The binder in this study covered a largely hydrophobic surface on a PAS domain-containing protein from Alphaproteobacteria, where short helices and loops meet the strands of a sheet and charged side chains line the rim. It was an 81-residue minibinder that approached mainly with its second and third helices and its terminal loops.

Target sequence: MSLRVYSGQAELTRVQFMGTNGFVVGTDTPLIRLYNAWENRRIRGLLPEREVLLTDTVLGQVIGFMHLVDVRADDPDRFVFESYGFRAKVAKAANFTGRRLAEIPSPGYRSFVRDSYAMVKASGTAVLSHIATTHLDYTGTYHRLVYPLTDNGRDVTHLAVAVCHPN

Starting binder: LYKEETEEEKEESKKLIKEITRLALKELARRGIKVNDEDIYGLADQVFYLKKNSGKGEIDVDEVAEFVVEVTPAVLNNKLF

Structure prediction before any mutation:
Amino acid sequence: MSLRVYSGQAELTRVQFMGTNGFVVGTDTPLIRLYNAWENRRIRGLLPEREVLLTDTVLGQVIGFMHLVDVRADDPDRFVFESYGFRAKVAKAANFTGRRLAEIPSPGYRSFVRDSYAMVKASGTAVLSHIATTHLDYTGTYHRLVYPLTDNGRDVTHLAVAVCHPN
Amino acid sequence: LYKEETEEEKEESKKLIKEITRLALKELARRGIKVNDEDIYGLADQVFYLKKNSGKGEIDVDEVAEFVVEVTPAVLNNKLF
């Protein structure tokens, strides 16, 4: 198992390990497929290139349900939503394209997002999470896959953030 | 590092996204694919910024509109992913 586990809280948010401990989520099968597609595109342990998202038919099916985040900044508060998925919203939030993580309005949710994105950047490994939260006008659960990408062949420079929730 | 758009650049980006949307809607209509205009604008916006921020040169609005058209059936069929 290569998924990282962490627990945290963003207002009423719980994060659960999604791996070998028997956690099963009926709506996370598409995210597991996406994780496997990401792993299969690693060449000799290298990260997939950012461009793969635009030229891969499988990944093209998740566009709109996925954010792309520029994580080249050293400070996670300065990570930027390079492209914000218009259907990946947890709540009726505005389009965050071009905006920093620091601009997320809910403090607990902001901290959770910041910490989880920073962890994926630092580790270079994907994180699949079951999240229960209250955020603005949303109370509910969803699943989120965060996986690292490169645009220079060496560093984690971007993250893809895919969301699956009952709608 | 991520390069923030100036206000002038944001306005130019909006014009390009609107043109991409117009081109995509025209071709989707020609193919008989019924869509919500706001969904196509949202998709065009996301694809535009993915390509703009790749650093691979200027945006070809016809190429981006073509990509938007090609992925639209899959996006329309995804209710939960």

All structures and binding outcomes here were estimated by computation, and none was measured. Each variant made one swap in the running best, initially the starting binder, and was compared with it.

## Variant 1: N53D

The binder's Asn53, in helix 2, rested against the target's Glu82. An aspartate here was predicted to destabilize the complex. No reliable binding pose emerged, possibly because the swap set one negative charge beside another.

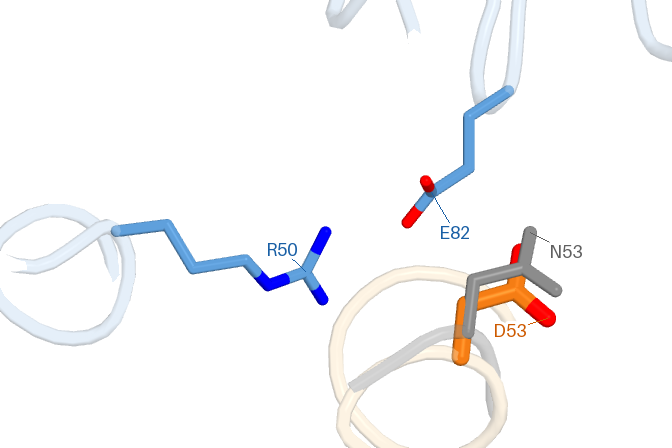
N53D near the target's Arg50 and Glu82, with the old side chain gray, the new one orange and target residues blue. Dashes in these pictures mark polar contacts in a single prediction; the discussion ignores those that don't recur across predictions.

## Variant 2: Y2R

Tyr2, in the binder's N-terminal loop, lay across the target's Asp70, Val80, Glu82 and Gly98. Arginine was predicted to make the complex less stable, and the binder's placement became uncertain. A positive charge near these acids apparently could not replace a broad aromatic ring.

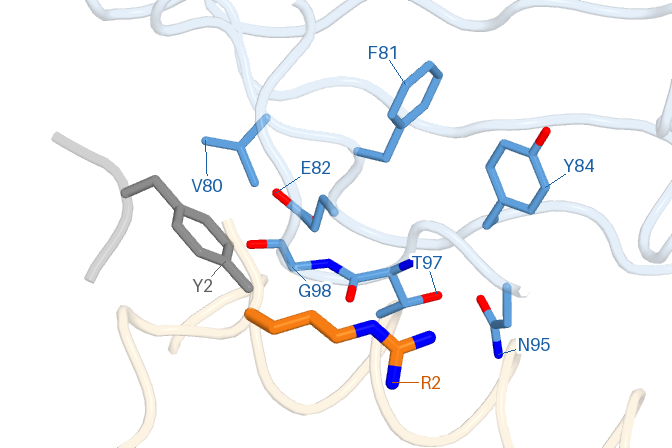
Y2R laid onto the earlier pose, with target residues including Val80, Glu82 and Gly98.

## Variant 3: N78Q

Asn78, in the binder's C-terminal loop, hydrogen-bonded to the backbone of the target's Gln61 and touched Phe65. Lengthening it to glutamine left predicted stability about the same, and the swap was not kept. Gln78 retained the Phe65 contact without the hydrogen bond, while binder Glu4 lost its salt bridge to target Arg100. Neither bond seemed essential in this variant.

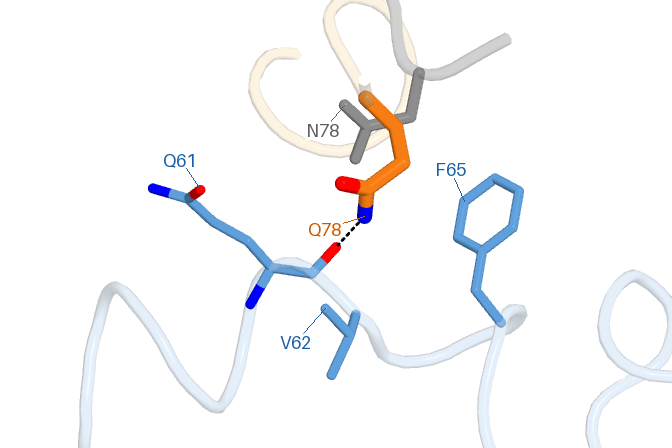
N78Q beside the target's Gln61, Val62 and Phe65.

## Variant 4: Y2S

Serine replaced the binder's Tyr2, whose ring covered the target patch around Val80 and Gly98. The predicted effect was destabilizing, and no dependable pose was found. Serine kept a hydroxyl but probably lacked the reach and surface of the ring.

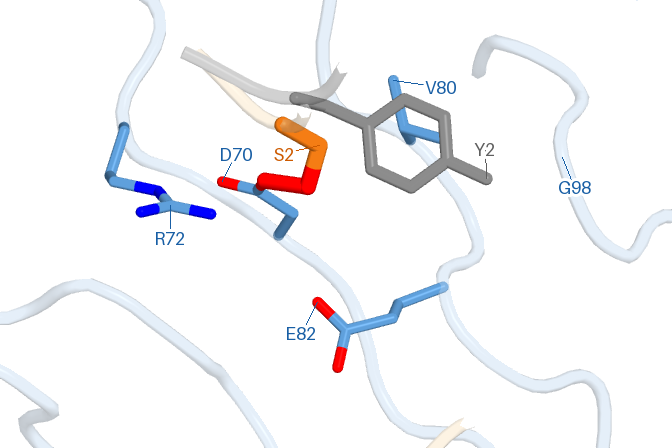
Y2S with the target's Asp70, Arg72, Val80, Glu82 and Gly98.

## Variant 5: L50I

The binder's Leu50, in helix 2, nestled against the target's Leu54, Ile63 and Leu68, and its backbone hydrogen-bonded to target Arg50. Its isomer isoleucine was predicted to stabilize the complex, and this variant became the running best.

Ile50 kept the Arg50 bond and the Leu54 contact but drew away from Ile63 and Leu68, while binder Val47 now met Ile63. Branching closer to the backbone may have let the helix settle differently, though the contacts alone did not explain the gain.

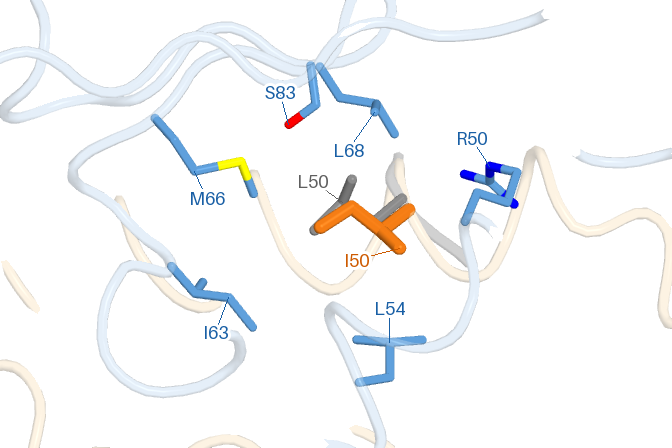
L50I among the target's Arg50, Leu54, Ile63, Met66, Leu68 and Ser83.

## Variant 6: Y2A

The binder's Tyr2, still spanning the target's Asp70, Val80, Glu82 and Gly98, was cut back to alanine. A less stable complex was predicted. Ala2 only grazed target Asp70 and Arg72, suggesting that a methyl group left most of the patch uncovered.

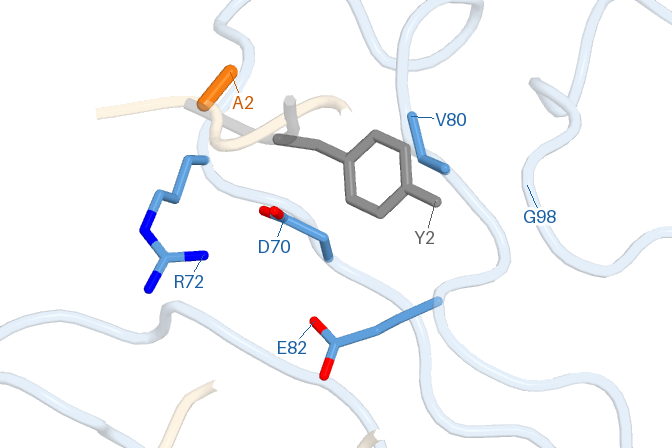
Y2A with the target's Asp70, Arg72, Val80, Glu82 and Gly98.

## Variant 7: N53L

Leucine replaced the binder's Asn53 next to the target's Glu82. This swap was predicted to destabilize the complex. Leu53 still touched Glu82, and its backbone took over the bond to target Arg50 from binder Ile50. As both an acidic and a nonpolar replacement had fared poorly, charge alone seemed unlikely to be the problem.

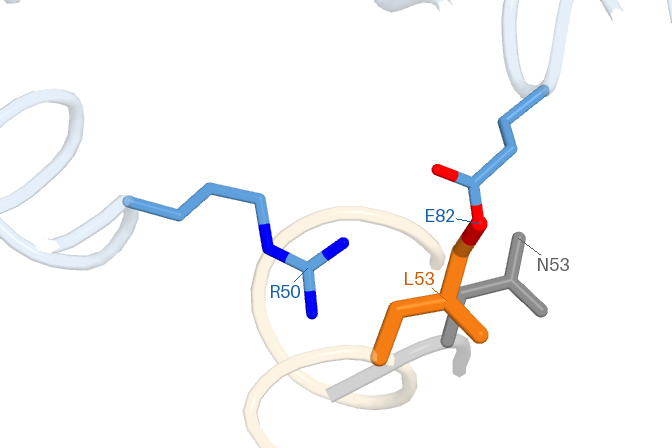
N53L near the target's Arg50 and Glu82.

## Variant 8: Y2I

The binder's Tyr2 gave up its flat ring, which lay over target Val80 and its neighbors, for branched isoleucine. The complex was predicted to be strongly destabilized. Ile2 held no consistent contact with the target, so hydrophobicity without the ring's shape appeared insufficient. Why it cost more than alanine was unclear.

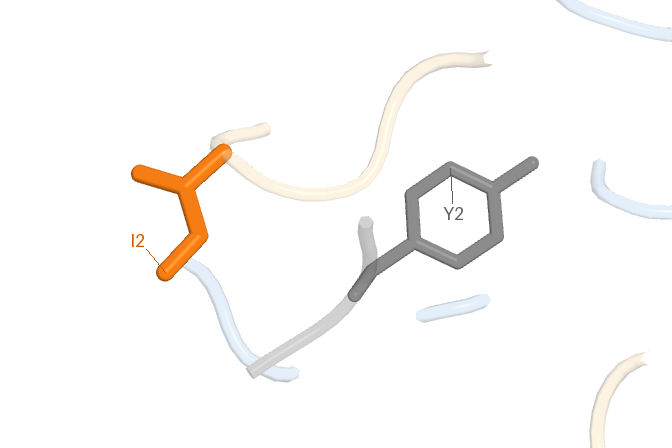
Y2I with the old binder laid onto the new pose and no target residue near enough to draw.

## Variant 9: V47S

Val47, in the binder's helix 2, leaned on the target's Ile63. With serine there, predicted stability fell. Ser47 merely brushed target Leu54 and Ile63, and its small polar side chain was probably a poor partner for those hydrocarbons.

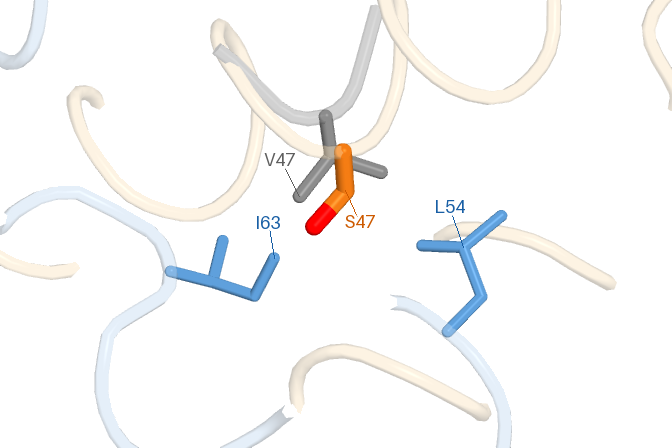
V47S beside the target's Leu54 and Ile63.

## Variant 10: I50E

The binder's Ile50 touched the target's Leu54 and bonded through its backbone to target Arg50. Glutamate was predicted to destabilize the complex severely, and the binder could not be placed with confidence. Despite the nearby arginine, the carboxylate likely faced nonpolar residues that could not compensate for its lost water.

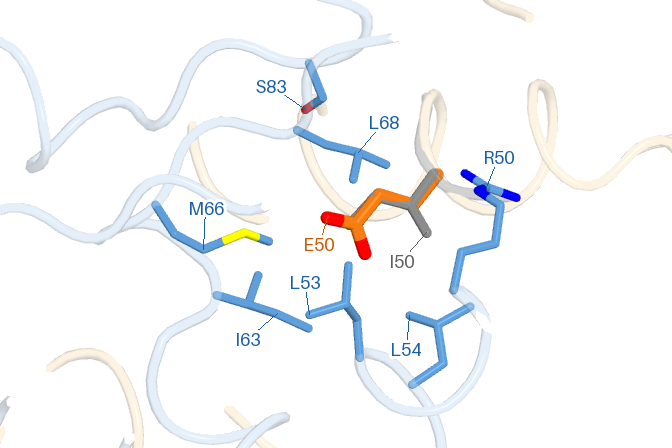
I50E laid onto the earlier pose, with target residues including Arg50, Leu54, Ile63 and Leu68.

## Variant 11: E4D

Glu4, in the binder's N-terminal loop, formed a salt bridge with the target's Arg100. Shortening it to aspartate was predicted to destabilize the complex. Asp4 made no lasting target contact, perhaps for lack of reach. Yet N78Q had lost the same bridge without a clear cost, so this explanation was incomplete.

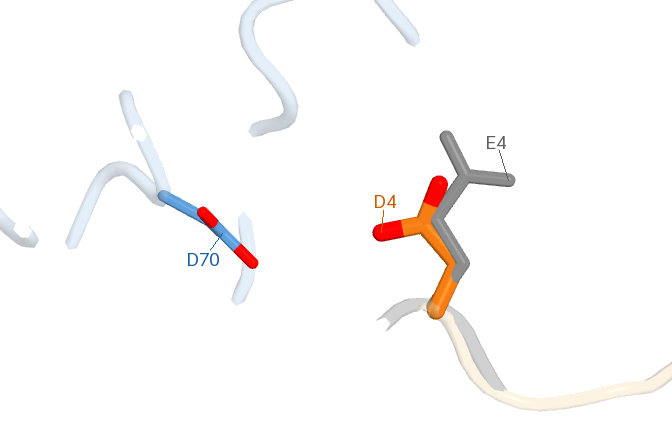
E4D with the old binder laid onto the new pose, showing the target's Asp70.

## Variant 12: N53G

Glycine removed the side chain of the binder's Asn53, which abutted the target's Glu82. The swap was predicted to stabilize the complex greatly, and it joined L50I in the running best.

Gly53 itself only skimmed target Arg50 and Glu82, but the rest of helix 2 gained contacts. Binder Asp45 hydrogen-bonded to target Asn95, Gln46 bonded to the backbone of target Ser83, and Tyr49 also met Ser83. Glycine usually costs helix stability, but here it may have cleared room that asparagine, aspartate and leucine all occupied, letting the helix sit closer.

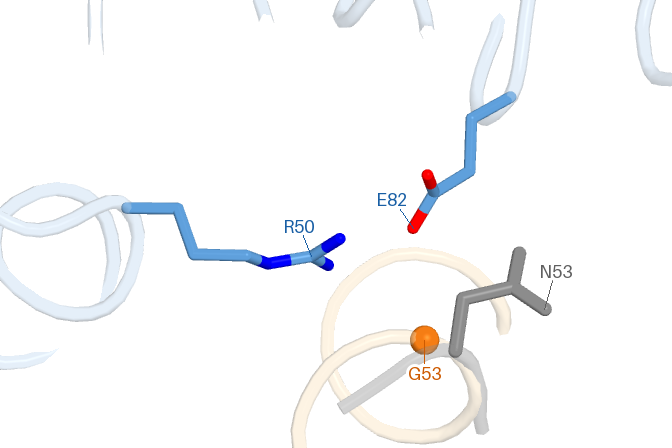
N53G near the target's Arg50 and Glu82.

## Variant 13: L43A

The binder's Leu43, in helix 2, bridged the target's Ile63 and Phe86. Trimming it to alanine brought a large predicted destabilization. Ala43 scarcely reached target Ile63 and Gly64, and the distant binder Tyr2 slipped off target Val80, Glu82 and Gly98. Leucine's bulk probably helped position the whole binder.

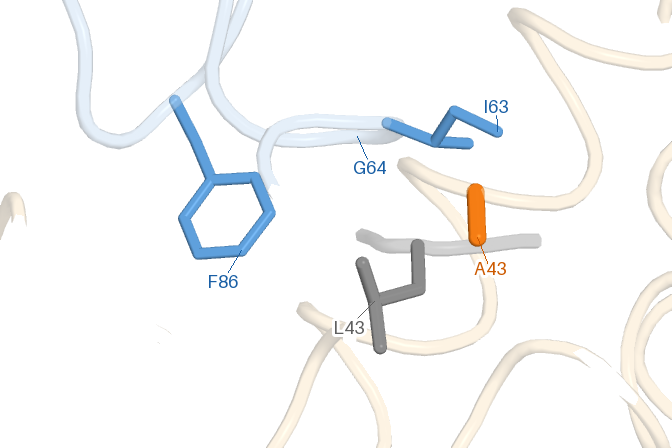
L43A with the target's Ile63, Gly64 and Phe86.

## Variant 14: Q46N

Gln46, midway along the binder's helix 2, touched the target's Ile63 and hydrogen-bonded to Ser83 and the backbones of Gly64 and Met66. The shorter asparagine was predicted to stabilize the complex and was carried forward with L50I and N53G.

Asn46 kept a backbone bond to target Ser83 but now bonded to the backbones of Tyr84 and Phe86 and lay against Gly85. Binder Ile50 also gained contacts with target Leu53, Leu68 and Ser83. The shorter amide seemed to suit this stretch of exposed backbone while allowing snugger packing nearby.

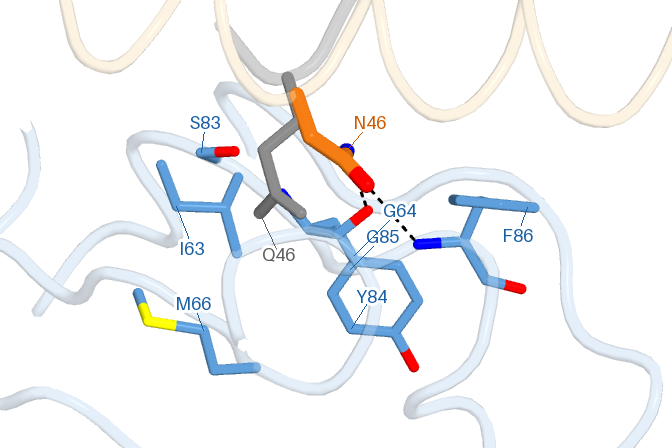
Q46N with the target's Ile63, Gly64, Met66 and Ser83 through Phe86.

## Variant 15: D39V

Asp39, early in the binder's helix 2, touched the target's Phe86 and formed a salt bridge with Arg87. Valine was predicted to leave stability essentially unchanged, so aspartate stayed. Val39 kept the Phe86 contact, and binder Val75 gained one with target Phe65. The bridge may have contributed little, or the added packing may have offset its loss.

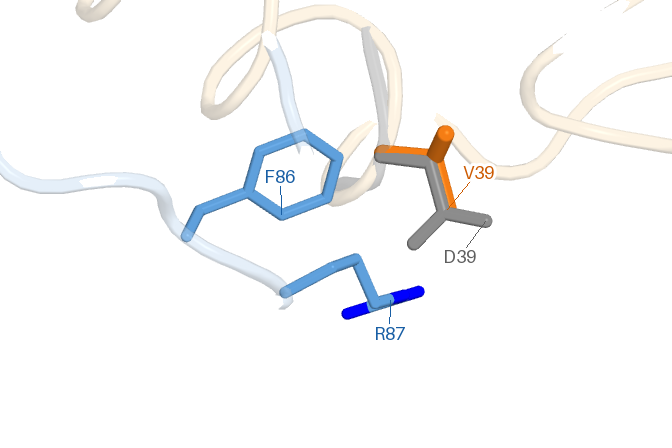
D39V beside the target's Phe86 and Arg87.

## Variant 16: N46R

Arginine replaced the binder's Asn46, which bonded along the target's backbone between Ser83 and Phe86. The complex was predicted to be far less stable, and no trustworthy pose remained. A long, charged side chain probably could not fit a site that preferred asparagine even to glutamine.

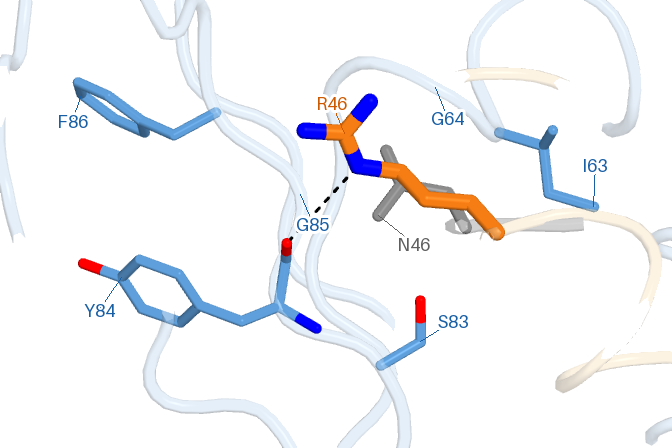
N46R with the target's Ile63, Gly64 and Ser83 through Phe86.

## Variant 17: L80Y

Leu80, in the binder's C-terminal loop, contacted the target's Pro30, Val62 and Phe65. Tyrosine neither stabilized nor destabilized the predicted complex appreciably, and it was not adopted. Tyr80 touched only Pro30, while binder Val75, Asn78 and Phe81 picked up contacts with target Phe65. The tail appeared able to rearrange, trading some contacts for others.

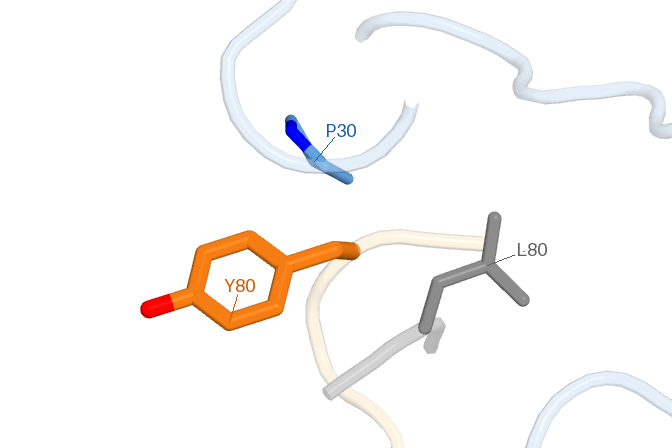
L80Y with the old binder laid onto the new pose, showing the target's Pro30.

## What the predictions favor

The best design overall was Q46N/L50I/N53G. It was predicted to form a much more stable complex than the starting binder, with a confidently modelled interface.

Final binder: LYKEETEEEKEESKKLIKEITRLALKELARRGIKVNDEDIYGLADNVFYIKKGSGKGEIDVDEVAEFVVEVTPAVLNNKLF

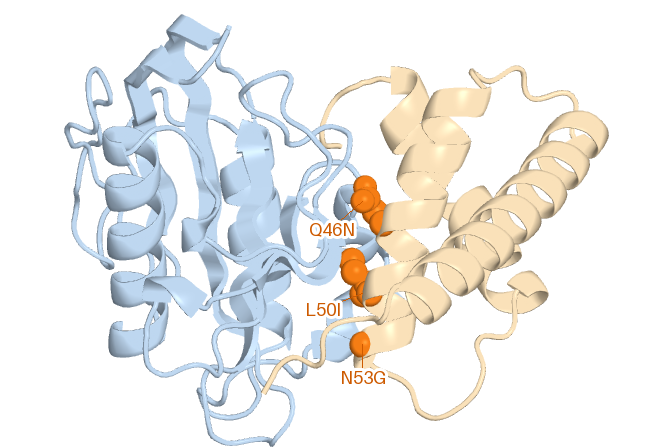
The final complex, with the target pale blue, the binder pale orange and the changed side chains as orange spheres.

The predictions favored a close-fitting helix 2. Its nonpolar face carried Leu43 against the target's Phe86, Val47 against Ile63, and Ile50 among Leu53, Leu54, Ile63 and Leu68. A short amide at binder position 46 suited the target's backbone around Tyr84 and Phe86, and glycine did best at position 53, near target Glu82. Outside the helix, tyrosine at binder position 2 beat every replacement tried, and glutamate beat aspartate at position 4. Binder positions 39, 78 and 80 each tolerated the one swap tested.

The changes to avoid, by these predictions, were removing the ring at binder position 2, shrinking the hydrophobic side chains at 43 or 47, introducing charge at 46 or 50, and crowding position 53.